Q: The target is an ATPase from Streptococcus: MKISVKKEAGHYLFSICYSVSASLAESWDLLATDSGFAHWFPQLNIVGNTLVFEMEGFREVMDLLEYRKNEKIAYRWDSATVSFALSQLENQTLITFEERIPEDFGNEFANAQKDMTGWLVQNECIKKFLEGQEPPVCQPLQEKWRTFLELELEGL

The starting design is a 68-residue minibinder: MRRLDLDPRDVRLVRDGDELLLESGDDVYRVEHQPGKGFVVFSPDDEELAAFTEVEFVFMLAEGARHR

Predicted starting complex, target first:
């Protein structure tokens, strides 16, 4: 996976780019439909022009900013904005995840770096699922990406 | 505030009336969702012990569910 973090106007601009052997249609189904969400983020559903994040005792409605079948889904994510963009690359699908998140998000316990780490872990799970592979071992993966992002953010 | 060191393999979210509780082993914590921050875990004295972003919290709960 190719990973980039930049500063822009009081936000981090964070991107993750990778290719998968699955088709455009398979990748879109996983990333941007209710049946797909069930495999990696079951609390999410699309309702009209919104994304609903729901679990026991909690419900949040977020704006669905872009929805172009097989091309792009974008939505608000708390005080951030996230998107997945898809394109055909020969026999593979190119996936580009982007997040724009406030630098001062949260506090020492839940901050922008932890949110970006969570999306890195999810994108590895997405990649492995679309390639028909076993899900990664969570704790070593979280520590790997947490350490990587600490260094990247320190350089900014 | 001190960091809370939860074992994700041993966590469970439980609704008790109007309260949302996070169980970890024999420990039980009150949890709130706070916009712009995520899920905040409180001590019995209502001090913030930890907070998890929304994506972080979902992944933690999924990990706990797989080990039950």
């Amino acid at each position: 996976m190719k990973i980039s973090v930049k500063k822009e106007a009081g936000h981090y601009l964070f991107s993750i780019c990778y290719s998968v052997s699955a088709s455009l249609a398979e990748s879109w189904d996983l990333l941007a439909t209710d049946s797909g969400f069930a495999h990696w983020f079951p609390q999410l559903n699309i309702v009209g022009n919104t994304l609903v994040f729901e679990m026991e005792g909690f419900r949040e409605v977020m704006d669905l900013l872009e929805y172009r079948k097989n091309e792009k889904i974008a939505y608000r994510w708390d005080s951030a904005t996230v998107s997945f963009a898809l394109s055909q690359l020969e026999n593979q699908t190119l996936i580009t995840f982007e997040e724009r998140i406030p630098e001062d998000f949260g506090n020492e316990f839940a901050n922008a770096q932890k949110d970006m780490t969570g999306w890195l872990v999810q994108n590895e799970c997405i990649k492995k699922f679309l390639e028909g592979q076993e899900p990664p071992v969570c704790q070593p993966l979280q520590e790997k990406w947490r350490t990587f992002l600490e260094l990247e953010l320190e350089g900014l | 505030m001190r960091r809370l060191d939860l074992d994700p393999r041993d966590v469970r979210l439980v609704r008790d009336g109007d309260e949302l509780l996070l169980e970890s082993g024999d420990d039980v914590y009150r949890v709130e969702h706070q916009p712009g921050k995520g899920f905040v875990v409180f001590s019995p004295d209502d001090e913030e012990l930890a907070a998890f972003t929304e994506v972080e919290f979902v992944f933690m709960l999924a990990e706990g569910a797989r080990h039950r």

What is the site like?

A: Target strands supply the hydrophobic Phe53, Met55, Phe58 and Trp77, beside a loop around Asn107 and a helix bearing Lys114 and Trp119. All structures and binding changes here are predictions, not measurements. Each variant edits the parent, the best binder so far.

Q: True or false: Gly36→Tyr/Glu56→Gln weakens predicted binding.

A: True. Binder Gly36 makes a backbone hydrogen bond to target Asp78, and binder Glu56 a salt bridge with target Lys114, which neutral glutamine cannot keep. The variant has no reliable pose, so either edit could be responsible.

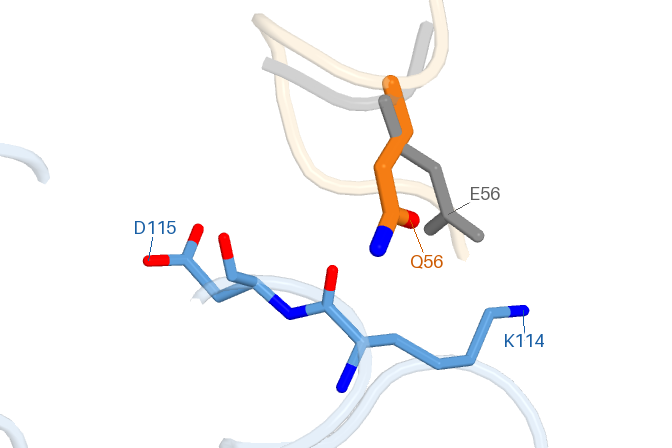
Glu56→Gln, overlaid on the parent's pose, near target Lys114 and Asp115 (old side chain gray, new orange, target blue). Only one of the repeated predictions is pictured each time, with dashes for its possible hydrogen bonds; the text goes by what most predictions agree on, which may be fewer bonds.

Q: Good or bad for binding: Arg3→Ile/Leu13→Arg/Thr53→Tyr?

A: Bad, by prediction. Removing binder Arg3 could ease repulsion from target Lys114, but the other edits put charge beside target Met55 and bulk beside target Ala110, Lys114 and Asp115. The pose is uncertain, as is the cause.

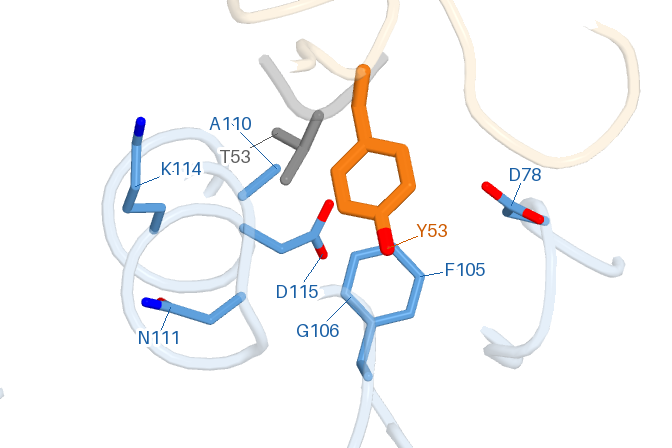
Thr53→Tyr, overlaid on the parent's pose, near target Ala110, Lys114 and Asp115.

Q: Would Glu48→Phe/Glu54→Phe/Val55→Met be a step backward?

A: No, a predicted step forward, giving a new parent. Binder Phe54 meets target Phe58, Met62 and Trp77, replacing an acid close to the target's acidic Glu60 and Asp78. Binder Met55 keeps valine's contacts with target Gly118 and Trp119 and reaches Phe41 and Gln122. Binder Phe48 still touches target Phe109 but loses the hydrogen bond to Asn107. Less repulsion and fuller packing probably help, though no edit is isolated.

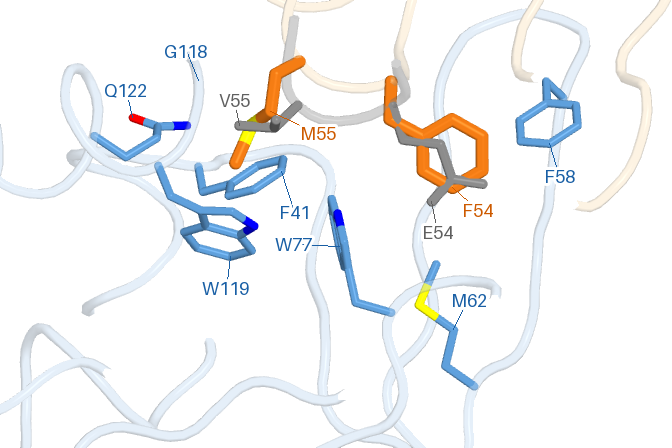
Val55→Met and Glu54→Phe among target Phe41, Phe58, Trp77 and Trp119.

Q: Is His33→Ala/Phe48→Tyr affinity-enhancing, affinity-reducing or neutral?

A: Strongly affinity-reducing, as modelled. Alanine removes the ring lying against target Phe58, while tyrosine adds a hydroxyl near target Phe109. Without a dependable pose, the blame stays unassigned.

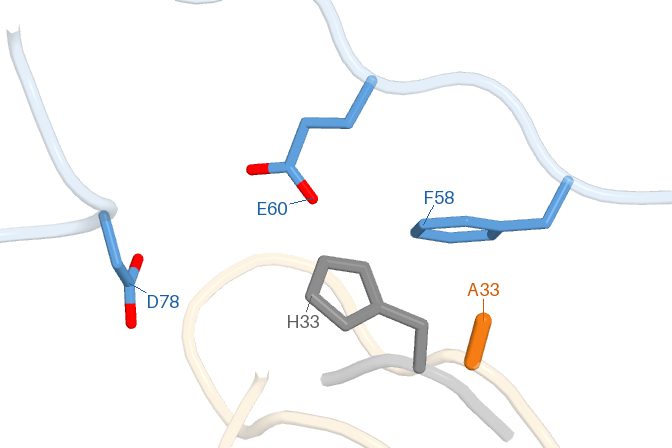
His33→Ala beside target Phe58, Glu60 and Asp78.

Q: Is complex formation favored or disfavored by Lys37→His/Phe59→Gln/Leu61→Tyr?

A: Disfavored, in the prediction. Binder His37 hydrogen-bonds to the target's Gly106 backbone instead of Asn107, and binder Tyr61 stays against target Met55. Binder Gln59 hydrogen-bonds to target Gly118, Gln122 and Gln142, but this may not repay losing an aromatic ring against target Val121 and Cys138.

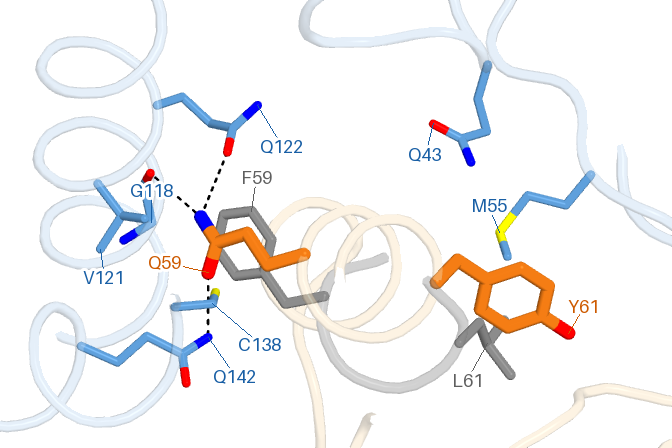
Phe59→Gln and Leu61→Tyr with target Met55, Val121, Gln122 and Cys138.

Q: Could Lys37→Thr boost binding?

A: No, predicted binding stays about level, and the parent stands. Threonine only grazes the target, and the backbone hydrogen bond to target Asn107 goes, suggesting that it contributes little.

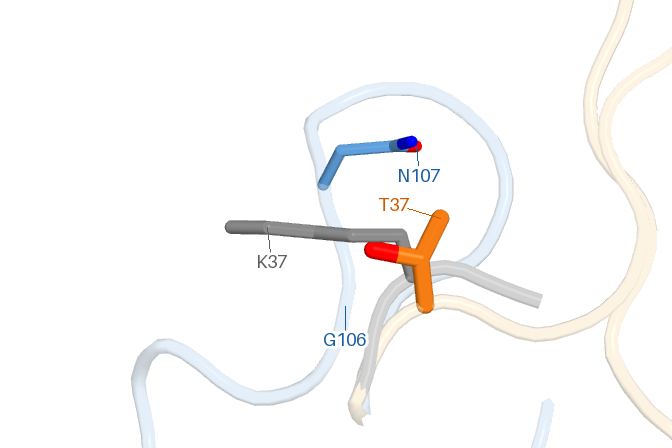
Lys37→Thr near target Gly106 and Asn107.

Q: True or false: with Thr53→Tyr/Met55→Val, expected binding falls short of the parent's.

A: True, by a wide margin. Valine shortens the side chain reaching target Phe41 and Gln122, and tyrosine may crowd threonine's place beside target Asp115. Both explanations are tentative, since the variant cannot be placed reliably.

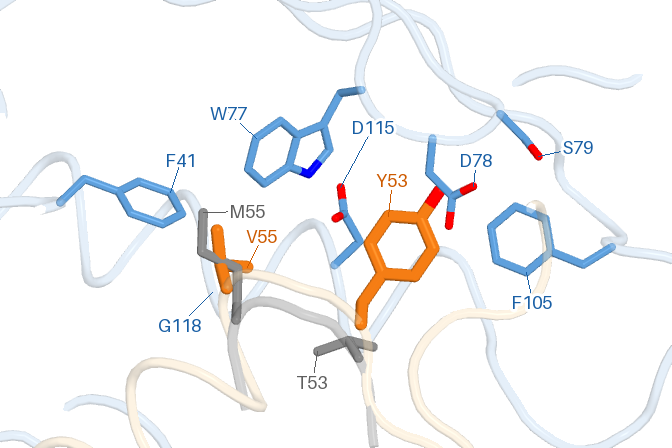
Met55→Val and Thr53→Tyr with target Phe41, Trp77, Asp115 and Gly118.

Q: Is Lys37→Arg/Phe59→Ile/Leu61→Lys good or bad for binding?

A: Neither, as computed, so the parent stays. Binder Arg37 adds a hydrogen bond to the target's Gly106 backbone. Binder Ile59 retains most of phenylalanine's contacts, including target Val121 and Cys138, while binder Lys61 trades packing against target Met55 for a salt bridge with target Glu56. Gains and losses may cancel.

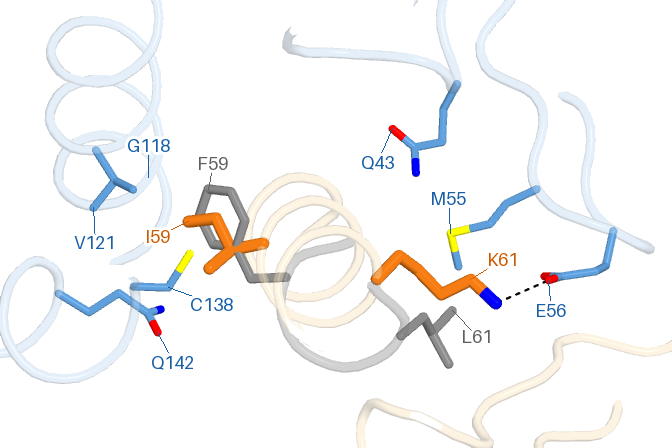
Phe59→Ile and Leu61→Lys with target Met55, Glu56, Val121 and Cys138.

Q: Would Thr53→Asp set the binder back?

A: Yes, predicted binding worsens. Binder Thr53 nestles against target Ala110, Lys114 and Asp115. Aspartate loses the methyl group and may be repelled by that Asp115 despite the nearby lysine, though no trustworthy pose shows this.

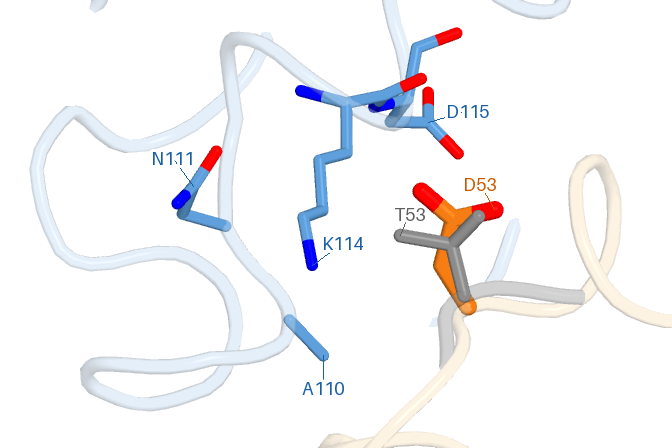
Thr53→Asp beside target Ala110, Lys114 and Asp115.

Q: How does Ala51→Ser/Gly64→Ala classify: enhancing, reducing or neutral?

A: It enhances predicted affinity and becomes the parent. Where alanine only brushes the target loop, binder Ser51 hydrogen-bonds to its Asn107 and the backbone of its Ala110. Binder position 64 makes no lasting target contact either way, but alanine may steady its helix, so both edits could contribute.

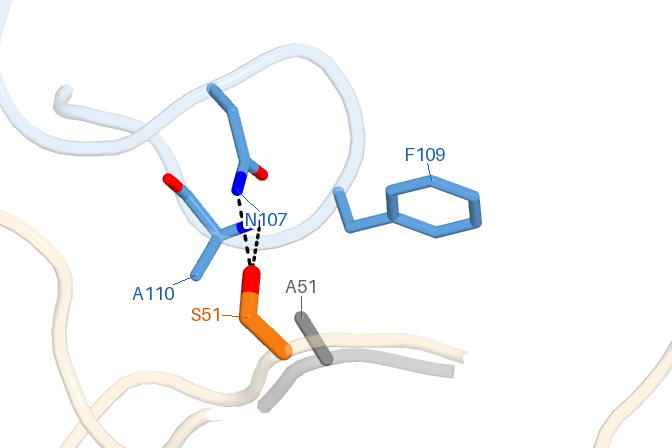
Ala51→Ser beside target Asn107, Phe109 and Ala110.

Q: Does Val58→Ala favor or disfavor the complex?

A: It is predicted to disfavor it heavily. Binder Val58 sits against target Phe41, Gln43 and Phe53, and alanine no longer reaches the first. Neighboring binder Phe59 also loses target Gly118, Val121 and Cys138, suggesting that underfilling this spot unsettles the helix's packing.

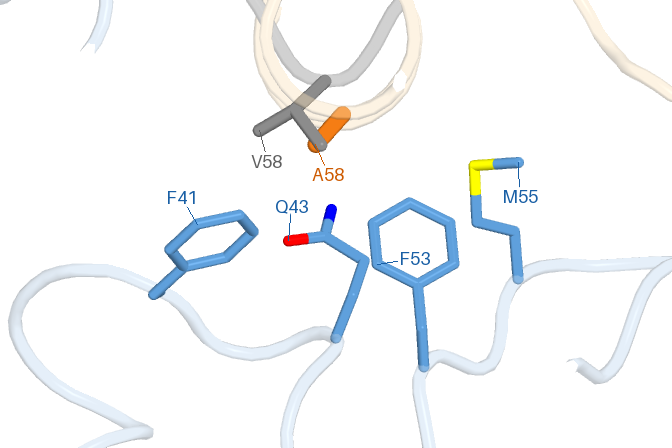
Val58→Ala among target Phe41, Gln43 and Phe53.

Q: Could Leu13→Tyr/Arg15→Gln/Val58→Thr strengthen binding?

A: No, modelled binding drops sharply. Binder Tyr13 still touches target Met55, but binder Gln15 lacks arginine's hydrogen bond to the target's Gly57 backbone, and binder Thr58 loses target Phe53. A hydroxyl may suit that aromatic patch poorly, although the effects cannot be separated.

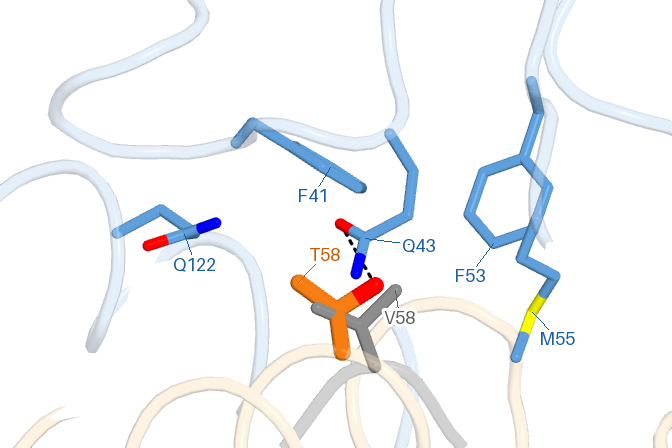
Val58→Thr among target Phe41, Gln43 and Phe53.

Q: True or false: Lys37→Gln/Thr53→His lowers predicted affinity.

A: True, and greatly. In the parent, Lys37 touches target Gly106 and Thr53 lies against target Ala110, Lys114 and Asp115; the variant has no clear pose. Since binder position 37 tolerates some other substitutions, crowding by histidine is the likelier cause.

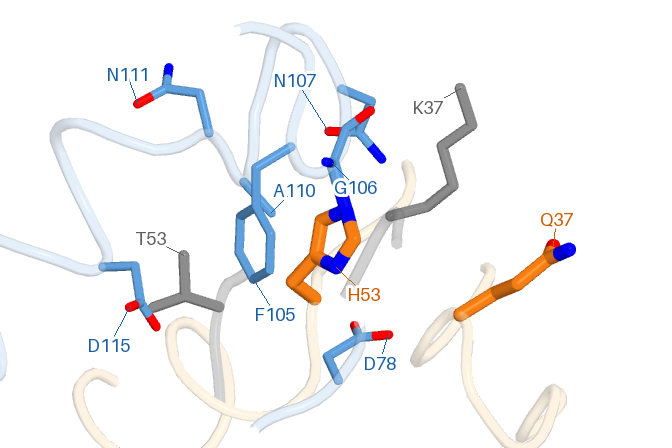
Thr53→His and Lys37→Gln near target Gly106, Ala110 and Asp115.

Q: Good or bad for binding: Phe39→Leu?

A: Very good, by prediction, and it is carried forward. Leucine keeps contact with target Phe58 but gives up target Met55. Meanwhile, binder Leu13 gains backbone hydrogen bonds to target Glu56 and Gly57, and binder His33 a hydrogen bond to target Glu60. The smaller side chain may let the binder's sheet settle closer.

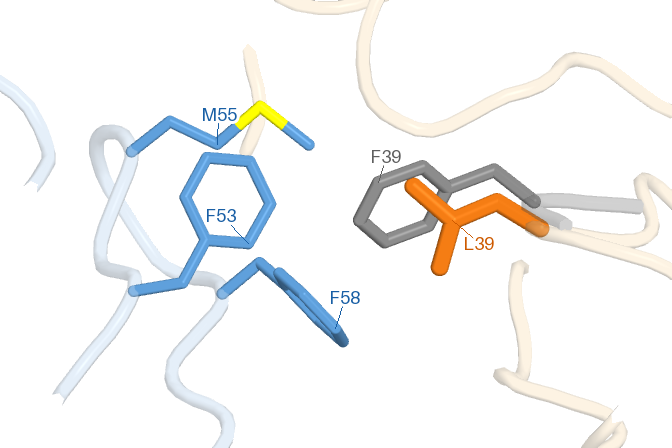
Phe39→Leu beside target Phe53, Met55 and Phe58.

Q: Would Lys37→Leu/Val58→Ile be a step backward?

A: Yes, computed binding weakens. Binder Leu37 gains packing against target Gly106, and binder Ile58 adds target Phe41, but the backbone bond between binder Leu13 and target Gly57 disappears. Extra bulk may shift the fit.

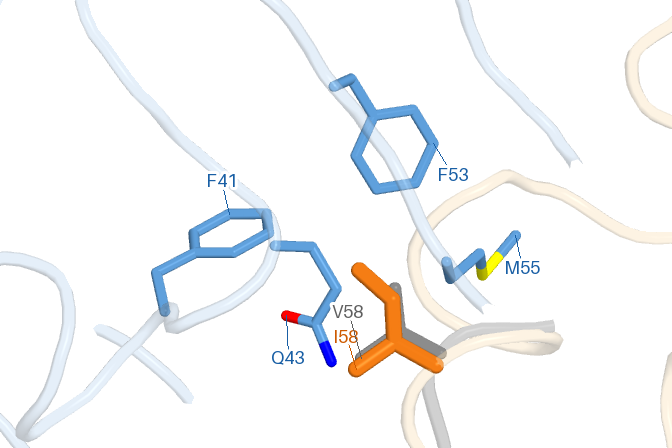
Val58→Ile among target Phe41, Gln43 and Phe53.

Q: Does Leu13→Tyr/Val58→Met/Arg68→Lys enhance affinity, reduce it or leave it alone?

A: It reduces predicted affinity severely. Binder Tyr13 loses the backbone bonds to target Glu56 and Gly57. Binder Met58 touches target Phe41 in place of Gln43 and Phe53, and binder Lys68 drops arginine's salt bridge with target Glu56. Any of these losses could matter.

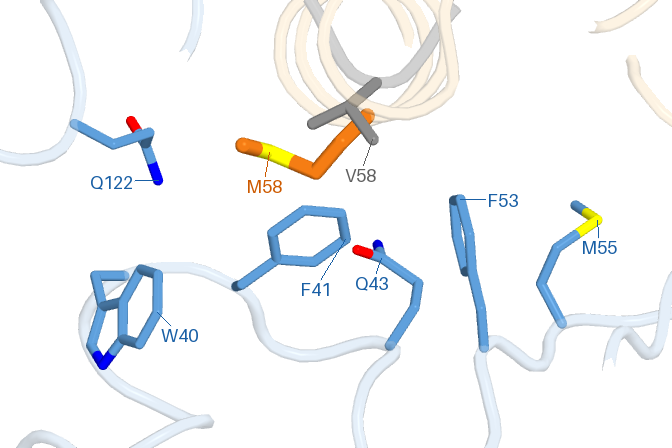
Val58→Met among target Phe41, Gln43 and Phe53.

Q: Which design comes out best overall?

A: The one carrying Phe39→Leu/Glu48→Phe/Ala51→Ser/Glu54→Phe/Val55→Met/Gly64→Ala, with a confidently modelled interface and far better predicted binding than the start: MRRLDLDPRDVRLVRDGDELLLESGDDVYRVEHQPGKGLVVFSPDDEFLASFTFMEFVFMLAEAARHR

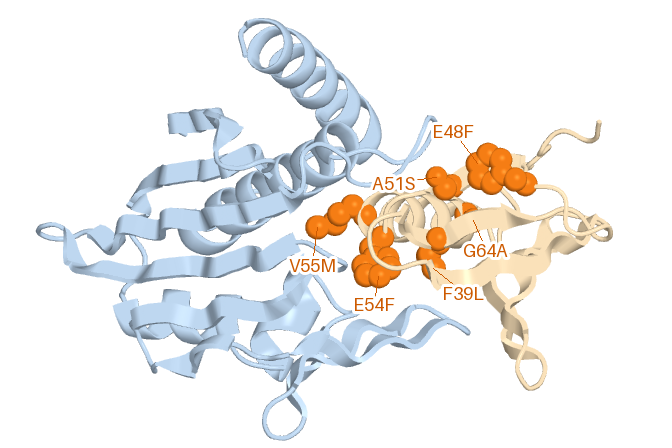
The final complex, with the target pale blue, the binder pale orange and side chains changed from the start as orange spheres.

Q: What does this target want from a binder?

A: The predictions favor a hydrophobic helix face: binder Phe54 against target Phe58 and Trp77, binder Met55 reaching target Phe41 and Trp119, and a nonpolar residue at binder position 59 against target Val121 and Cys138. In the binder's sheet, they prefer leucine to phenylalanine at position 39.

Around that core, the favored design has polar anchors: binder Ser51 to target Asn107 and Ala110, binder His33 to target Glu60 and Asp78, and the binder's Leu13 backbone to target Gly57. Salt bridges join binder Glu56 to target Lys114 and binder Arg68 to target Glu56.

The predictions also favor keeping the binder's compact, branched Thr53 and Val58. Every variant replacing either fares worse, although only Thr53→Asp and Val58→Ala are tested alone. On the binder, they suggest avoiding acids at 53 and 54, large rings at 53, a polar residue at 59, and anything smaller, larger or more polar than valine at 58.